# Side-chain edits to a nanobody against a Chloroflexota NUDIX protein

The starting design is a nanobody (VHH) modelled against a NUDIX domain-containing protein from Chloroflexota. All structures and effects described here come from computation, and none has been measured experimentally.

Target sequence: MTDRVSSAFMTQSSTILYDWTGAPVERLPSRIQCSASAFILNEQGHLLLQLRQDNRHWAMPGGRQDIGESITQTCVREVWEETGLRVRVKRLIGIYSDPTQFLVARYPGGEVVQICNMCFECEIIGGQLAISSESVDIGFYPPDALPEPVLLAHKIRIQDALAGAPQPFLR

Starting nanobody: QVQLQESGGGLVQPGGSLRLSCAASGSLVSFYLMGWYRQPPGKQREWVATIFGDGRLFYADSVKGRFAISRDNAKNTVYLQMNDLKPEDTAVYYCNAFRNFQKSWGQGTQVTVSS

Here is the predicted structure of the unmutated complex.
Amino acid sequence: MTDRVSSAFMTQSSTILYDWTGAPVERLPSRIQCSASAFILNEQGHLLLQLRQDNRHWAMPGGRQDIGESITQTCVREVWEETGLRVRVKRLIGIYSDPTQFLVARYPGGEVVQICNMCFECEIIGGQLAISSESVDIGFYPPDALPEPVLLAHKIRIQDALAGAPQPFLR
Amino acid sequence: QVQLQESGGGLVQPGGSLRLSCAASGSLVSFYLMGWYRQPPGKQREWVATIFGDGRLFYADSVKGRFAISRDNAKNTVYLQMNDLKPEDTAVYYCNAFRNFQKSWGQGTQVTVSS
Repeated sequence: MTDRVSSAFMTQSSTILYDWTGAPVERLPSRIQCSASAFILNEQGHLLLQLRQDNRHWAMPGGRQDIGESITQTCVREVWEETGLRVRVKRLIGIYSDPTQFLVARYPGGEVVQICNMCFECEIIGGQLAISSESVDIGFYPPDALPEPVLLAHKIRIQDALAGAPQPFLR
Repeated sequence: QVQLQESGGGLVQPGGSLRLSCAASGSLVSFYLMGWYRQPPGKQREWVATIFGDGRLFYADSVKGRFAISRDNAKNTVYLQMNDLKPEDTAVYYCNAFRNFQKSWGQGTQVTVSS
């Protein structure tokens, strides 16, 4: 096994990694990146999702933390930029850091990064819903009848948010 | 694996009231996002009301103020209290349980609001 194991030997766990759509990743991530996602319900209890232009999957708003901001500031900023809504962070749903659970992102040019995501429930406090250039579509959907396909990484967070647990999930 | 059985439907005059029940077995209603949907004659199934596992309640605009969803965990049952019923509320009413991106439905109960 030793001579054939160069790629498996190079990984810390020899575990196959999958990106956030569920596709297998054949390159090692080059770095770890923090990100936020926002679980946002309207007055009818319907969940805000956007259809991403890059992968044609439905996803909660969110994105990469910029230098100089906290992760809650990332959440609020990304919601504003992507949806036009102003939100306040209400609670932490969970921390999602296990690379075997669809926490790998692909960037243009081939870079692969491992994601540490914090998912927050947010309250709408203003703004007007608008589609951004990153999205093909945006809307509020009943949580038991979401449009398909949803990013697999985001399905996990949505299920956790709906569970109503008193403590954040540590994933 | 949760099984749902609706009851409490019937014929009622406009302005009347009914209470629907959705009895669950095989699992606990508190583990699910529970809801009521309805299918009017010749139309698609439409959302009516939802109760989250944490107890938050949500309603379609057409029923807000007239219908009330509730949950009794001891009886493992979800209810829909329907007041001030109108002919447009005539439909088959379905109970729904949702968890892990899986839906379970009851068989439905007919509500007819007659002229």

Residues are numbered sequentially along each chain, without an antibody numbering scheme. Binder Leu33 (CDR1) and Phe98 (CDR3) rest against target Pro143, Asp144 and Leu162, while framework Tyr37 and CDR3 Lys103 hydrogen-bond to that aspartate. Binder Asn100 and Phe101 meet the target helix bearing Lys155, Ile158 and Gln159. Binder Trp47 and Phe58 cover target residues 43–46, Phe52 lies against target Leu41 and Leu162, and Arg56 pairs with target Glu121.

Each candidate is made from, and compared with, the working design, meaning the best one so far.

## Candidate 1

The edits are Leu33→Phe, Asp54→Tyr, Phe98→Met and Asn100→His. Leu33 and Phe98 share target Pro143, Asp144 and Leu162, Asp54 grazes target Gly164, and the Asn100 backbone hydrogen-bonds to target Gln159. The candidate is expected to be a much weaker binder and is set aside. It cannot be placed reliably on the target, and no single edit can be blamed.

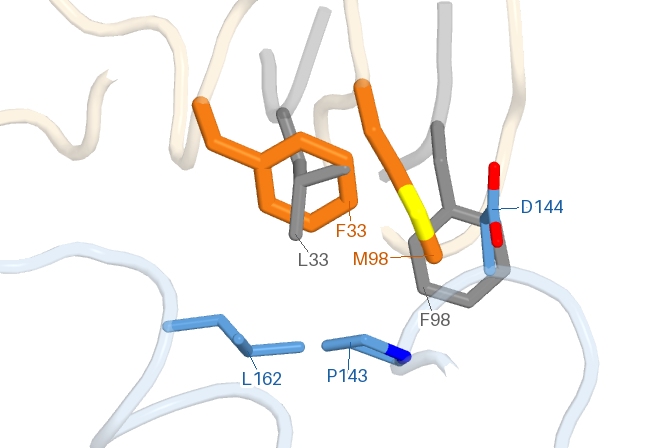
Leu33→Phe and Phe98→Met near target Pro143, Asp144 and Leu162, with old side chains gray, new ones orange and target residues blue. In every panel, a dashed line is a polar contact in that particular model; only those that persist from model to model count as bonds in the text.

## Candidate 2

Phe58→Val, Phe98→Tyr, Arg99→Asn and Phe101→Ser are combined. Phe58 covers target Glu43 through Gly45, Phe98 meets the Asp144 patch, Arg99 brushes target Gln159, and Phe101 contacts target Leu146, Lys155 and Ile158. Predicted affinity is far lower, so the starting design stays. No dependable binding mode emerges, possibly because two aromatic contacts shrink at once.

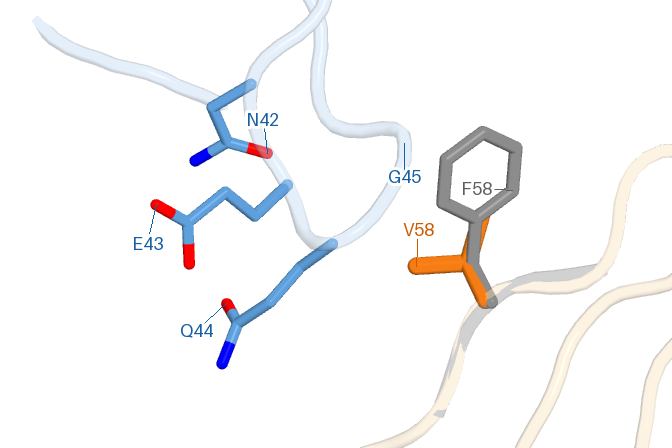
Phe58→Val, overlaid on the earlier pose, beside target Asn42, Glu43, Gln44 and Gly45.

## Candidate 3

Phe101→Trp enlarges the CDR3 ring lying against target Leu146, Lys155 and Ile158. The edit is predicted to be beneficial and enters the working design. Tryptophan keeps all three contacts and adds a hydrogen bond to the Lys155 backbone. Binder Asn100 also gains a hydrogen bond to target Gln159, while Phe98 loses target Pro143. The indole probably suits this site by pairing a broad nonpolar face with a hydrogen-bond donor.

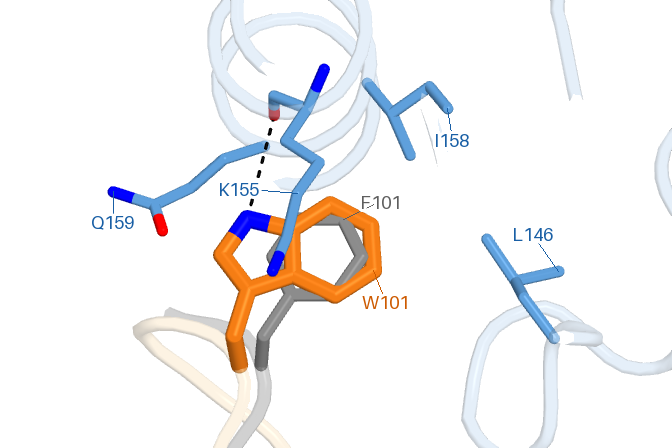
Phe101→Trp among target Leu146, Lys155, Ile158 and Gln159.

## Candidate 4

Gly53→Ile adds a side chain in CDR2, where glycine only skims target Leu162. This candidate is expected to be a stronger binder and becomes the working design. Ile53 settles against target Ala163, plausibly burying nonpolar surface that glycine leaves uncovered at the helix end. Binder Trp101 now also leans on target Gln159, although Asn100 loses its recently gained hydrogen bond.

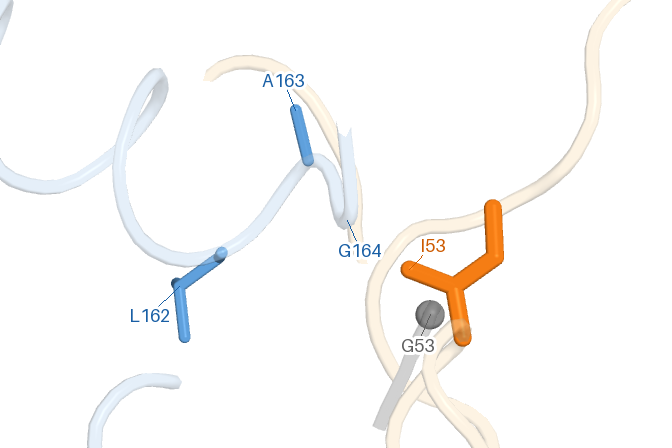
Gly53→Ile next to target Leu162, Ala163 and Gly164.

## Candidate 5

Arg56→Ile replaces a CDR2 residue that forms a salt bridge with target Glu121 but also lies near the positive charges of target Lys90 and Arg91. The edit is predicted to be strongly deleterious and is dropped. The complex has no trustworthy arrangement, suggesting that the salt bridge is worth more than relief from the neighboring repulsion.

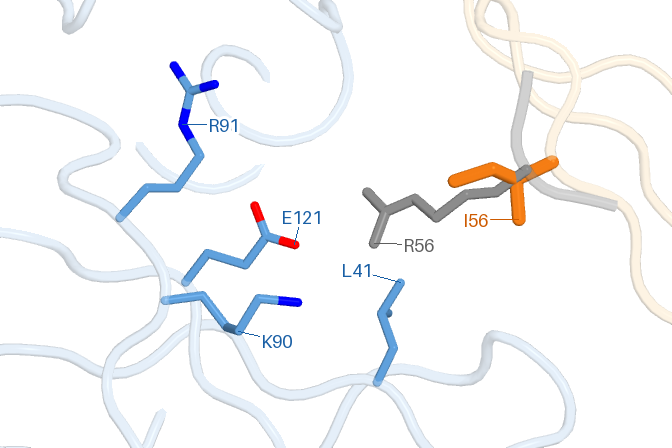
Arg56→Ile near target Leu41, Lys90, Arg91 and Glu121.

## Candidate 6

Trp101→Lys puts a flexible, charged chain in place of the ring contacting target Leu146, Lys155, Ile158 and Gln159. Predicted affinity is much lower, and tryptophan stays. Lys101 makes no lasting contact, and binder Ile53 loses target Ala163. A positive charge is probably ill suited to a largely nonpolar patch bordered by the target's own lysine.

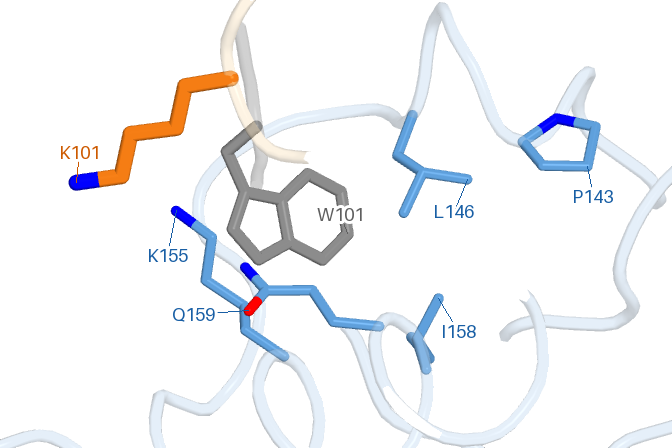
Trp101→Lys with target Leu146, Lys155, Ile158 and Gln159.

## Candidate 7

Phe98→Ile exchanges the ring now resting on target Asp144 for a branched aliphatic group. The result is expected to be a far weaker binder and is not kept. Ile98 still touches Asp144. Binder Asn100 trades its backbone hydrogen bond to target Gln159 for a side-chain one, and Trp101 also bonds to Gln159. These shifts hardly explain so large a loss, though the flat ring may help support CDR3.

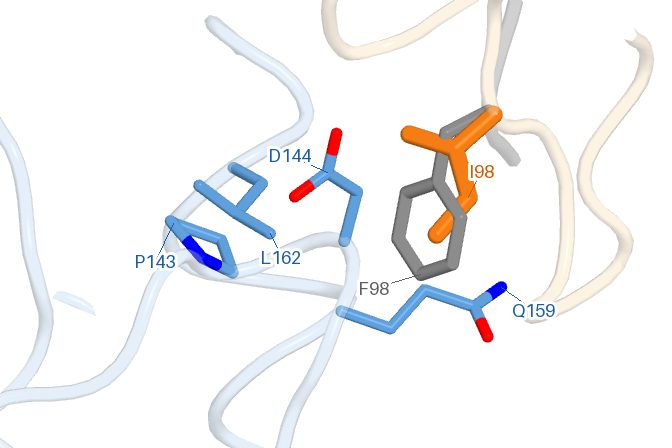
Phe98→Ile near target Pro143, Asp144, Gln159 and Leu162.

## Candidate 8

Trp101→Tyr places a different aromatic residue where the indole meets target Leu146, Lys155, Ile158 and Gln159. The edit is predicted to be neutral, and the working design keeps tryptophan. Tyr101 contacts Lys155 and Gln159 and hydrogen-bonds to the Lys155 backbone, but gives up Leu146 and Ile158. An aromatic ring carrying a donor thus appears sufficient here.

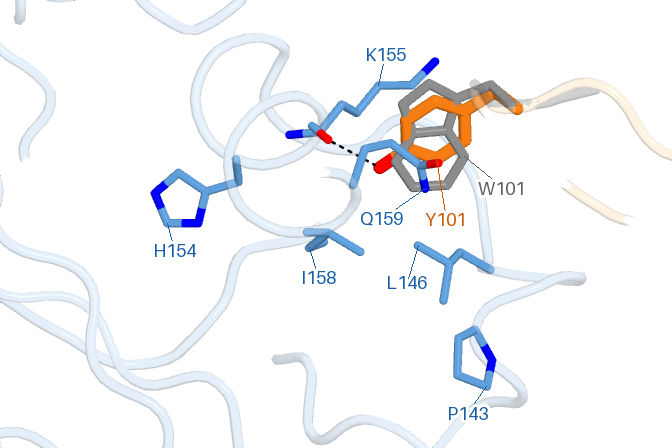
Trp101→Tyr among target Leu146, His154, Lys155, Ile158 and Gln159.

## Candidate 9

This candidate carries Ile53→Leu, Phe58→Asp, Asn100→Asp and Trp101→Thr. Ile53 touches target Ala163, Phe58 covers target Glu43 through Gly45, Asn100 bonds to target Gln159, and Trp101 fills the site beside target Lys155. Predicted affinity is far lower, and the set is discarded. Its placement is unresolved. Losing two rings and bringing an acid near Glu43 are plausible causes that cannot be separated.

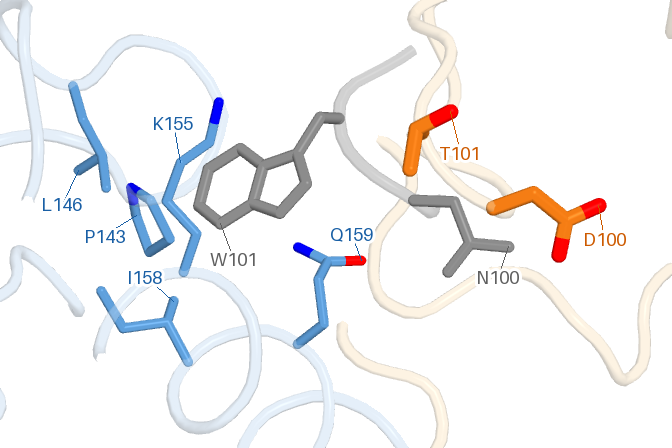
Trp101→Thr and Asn100→Asp, overlaid on the earlier pose, near target Leu146, Lys155, Ile158 and Gln159.

## Candidate 10

Tyr32→Ile alters a CDR1 residue that, in the working design, spans target Gln159, Leu162 and Ala163. The edit is predicted to be deleterious, so tyrosine remains. Ile32 retains Leu162 and Ala163 but loses Gln159, whose hydrogen bonds rearrange as in candidate 7. The longer ring likely covers more of the helix.

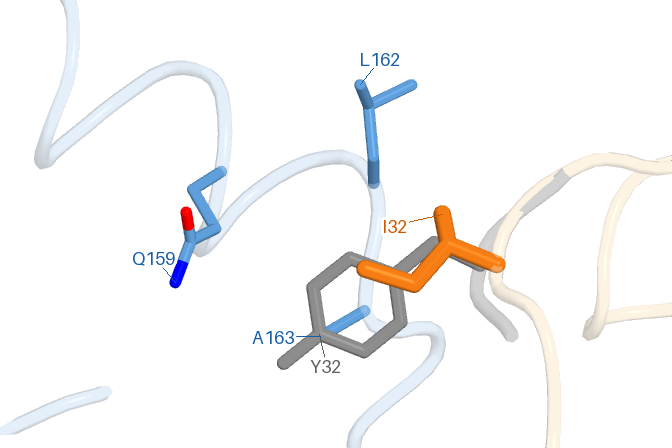
Tyr32→Ile against target Gln159, Leu162 and Ala163.

## Candidate 11

Leu28→Thr changes a CDR1 residue with no persistent target contact. The candidate is expected to be a stronger binder and is carried forward. Thr28 also stays clear of the target, so the contacts do not account for the gain.

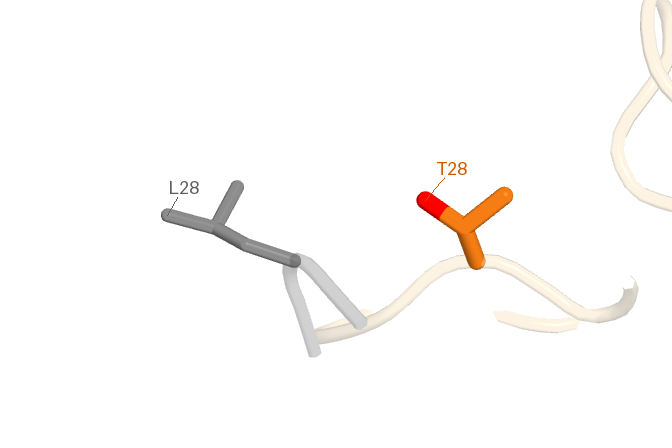
Leu28→Thr, with the old binder overlaid on the new pose and no target residue close enough to draw.

## Candidate 12

Leu57→Ile swaps isomers at a CDR2 position that does not engage the target. Predicted affinity is essentially unchanged, and leucine is retained. Ile57 likewise finds no partner, consistent with a conservative change outside the contact surface.

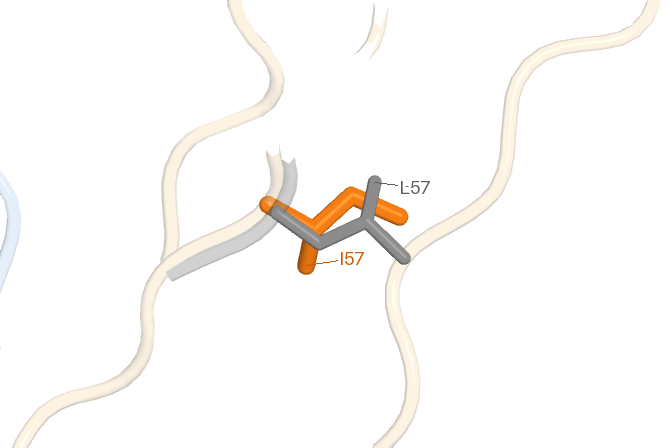
Leu57→Ile, with no target residue near enough to show.

## Candidate 13

Val29→Ile, Phe31→Glu and Met34→Ser in CDR1 accompany Asn100→Leu in CDR3. Of the old residues, only Asn100 engages the target, through a hydrogen bond to Gln159. Predicted affinity is higher, and all four edits join the working design. Leu100 lies against Gln159 in place of that bond, while the other three remain off the interface. Nonpolar contact or an altered CDR1 shape could contribute, but no edit is isolated.

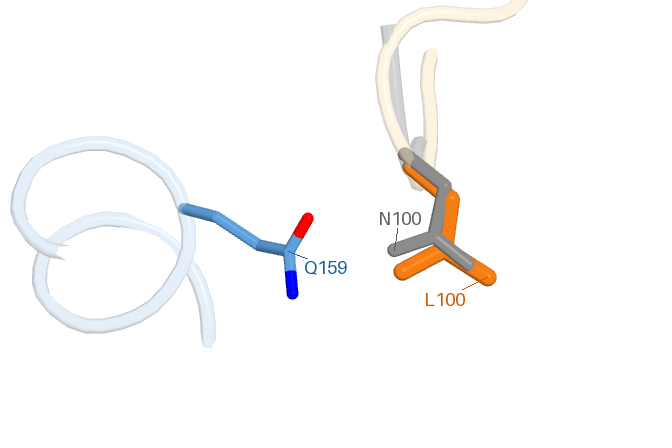
Asn100→Leu beside target Gln159.

## Candidate 14

Lys103→Trp replaces a CDR3 residue that by now has only marginal contact with target Asp144 and Ala145. The edit is predicted to be strongly deleterious and is rejected. Yet Trp103 rests on Asp144 and hydrogen-bonds to its backbone, and binder Trp101 regains its bond to the target Lys155 backbone. These added contacts leave the loss unexplained, although removing a positive charge near Asp144 may matter.

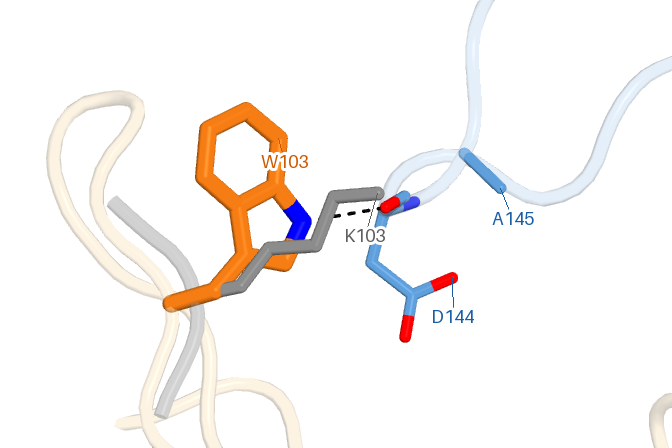
Lys103→Trp next to target Asp144 and Ala145.

## Candidate 15

Leu33→Tyr, Phe98→Arg, Trp101→Tyr and Lys103→Arg are made together. Leu33, Phe98 and, marginally, Lys103 adjoin target Asp144, while Trp101 contacts target Leu146, Lys155, Ile158 and Gln159. The candidate is expected to be a much weaker binder and is not adopted. No credible complex is obtained. Since Tyr101 alone was tolerated earlier, the edits around Asp144 are the likelier cause.

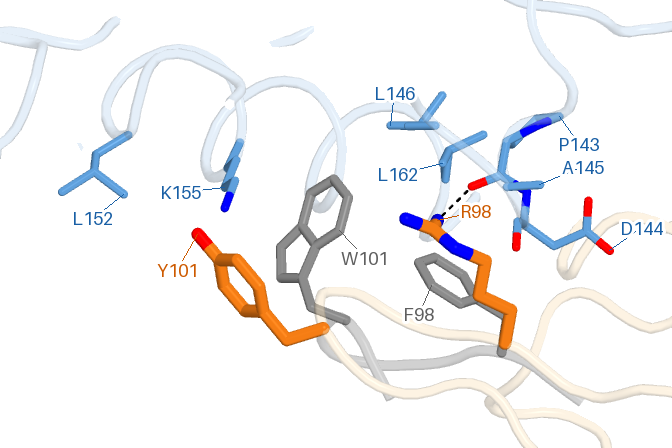
Phe98→Arg and Trp101→Tyr near target Pro143, Asp144, Leu146, Lys155 and Leu162.

## Candidate 16

The edits are Ile53→Tyr, Arg56→Asn, Asn96→Lys and Lys103→Asn. Ile53 meets target Ala163, Arg56 pairs with target Glu121, Asn96 hydrogen-bonds to target Asp144, and Lys103 sits at that residue's edge. Predicted affinity is far lower, leaving the working design unchanged. The nanobody's position is uncertain. Loss of the salt bridge would fit candidate 5, but the other edits may contribute.

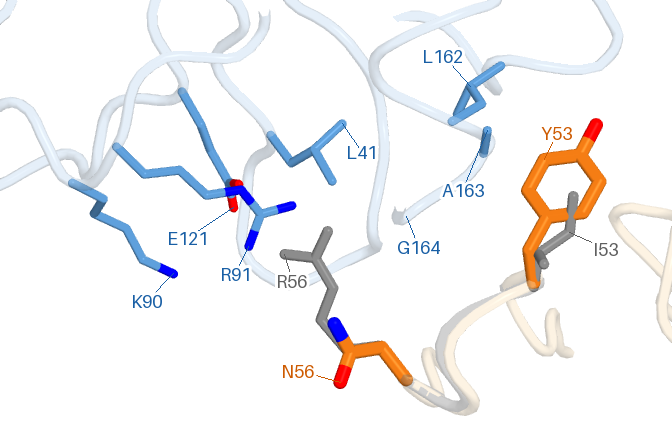
Ile53→Tyr and Arg56→Asn near target Leu41, Arg91, Glu121, Leu162 and Ala163.

## The final design and what the target favors

The best design is candidate 13, which carries Leu28→Thr, Val29→Ile, Phe31→Glu, Met34→Ser, Gly53→Ile, Asn100→Leu and Phe101→Trp. Its interface is modelled with confidence, and it is expected to be a much stronger binder than the starting design.

Final nanobody: QVQLQESGGGLVQPGGSLRLSCAASGSTISEYLSGWYRQPPGKQREWVATIFIDGRLFYADSVKGRFAISRDNAKNTVYLQMNDLKPEDTAVYYCNAFRLWQKSWGQGTQVTVSS

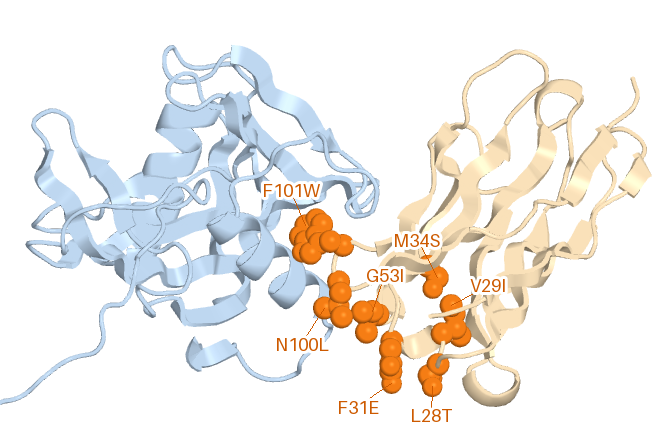
The final complex, with the target pale blue, the binder pale orange and side chains that differ from the start as orange spheres.

The predictions favor aromatic and nonpolar cover along the target helix from Lys155 to Ala163. Binder position 101 prefers an aromatic ring with a hydrogen-bond donor, either tryptophan or tyrosine. Isoleucine improves on glycine at 53, and tyrosine outperforms isoleucine at 32. Leucine is accommodated at 100, although its separate contribution is unknown.

Around target Asp144, the predictions favor keeping binder Phe98 and Lys103, and they favor Arg56 opposite target Glu121. Binder Leu33, Tyr37 and Asn96 also hold the Asp144 loop, while Trp47, Phe52 and Phe58 cover the target's 41–46 segment, but none of these six is tested alone.

The changes to avoid, by these predictions, are lysine at 101, isoleucine at 56 or 98, tryptophan at 103, and simultaneous replacement of several of the main contact residues.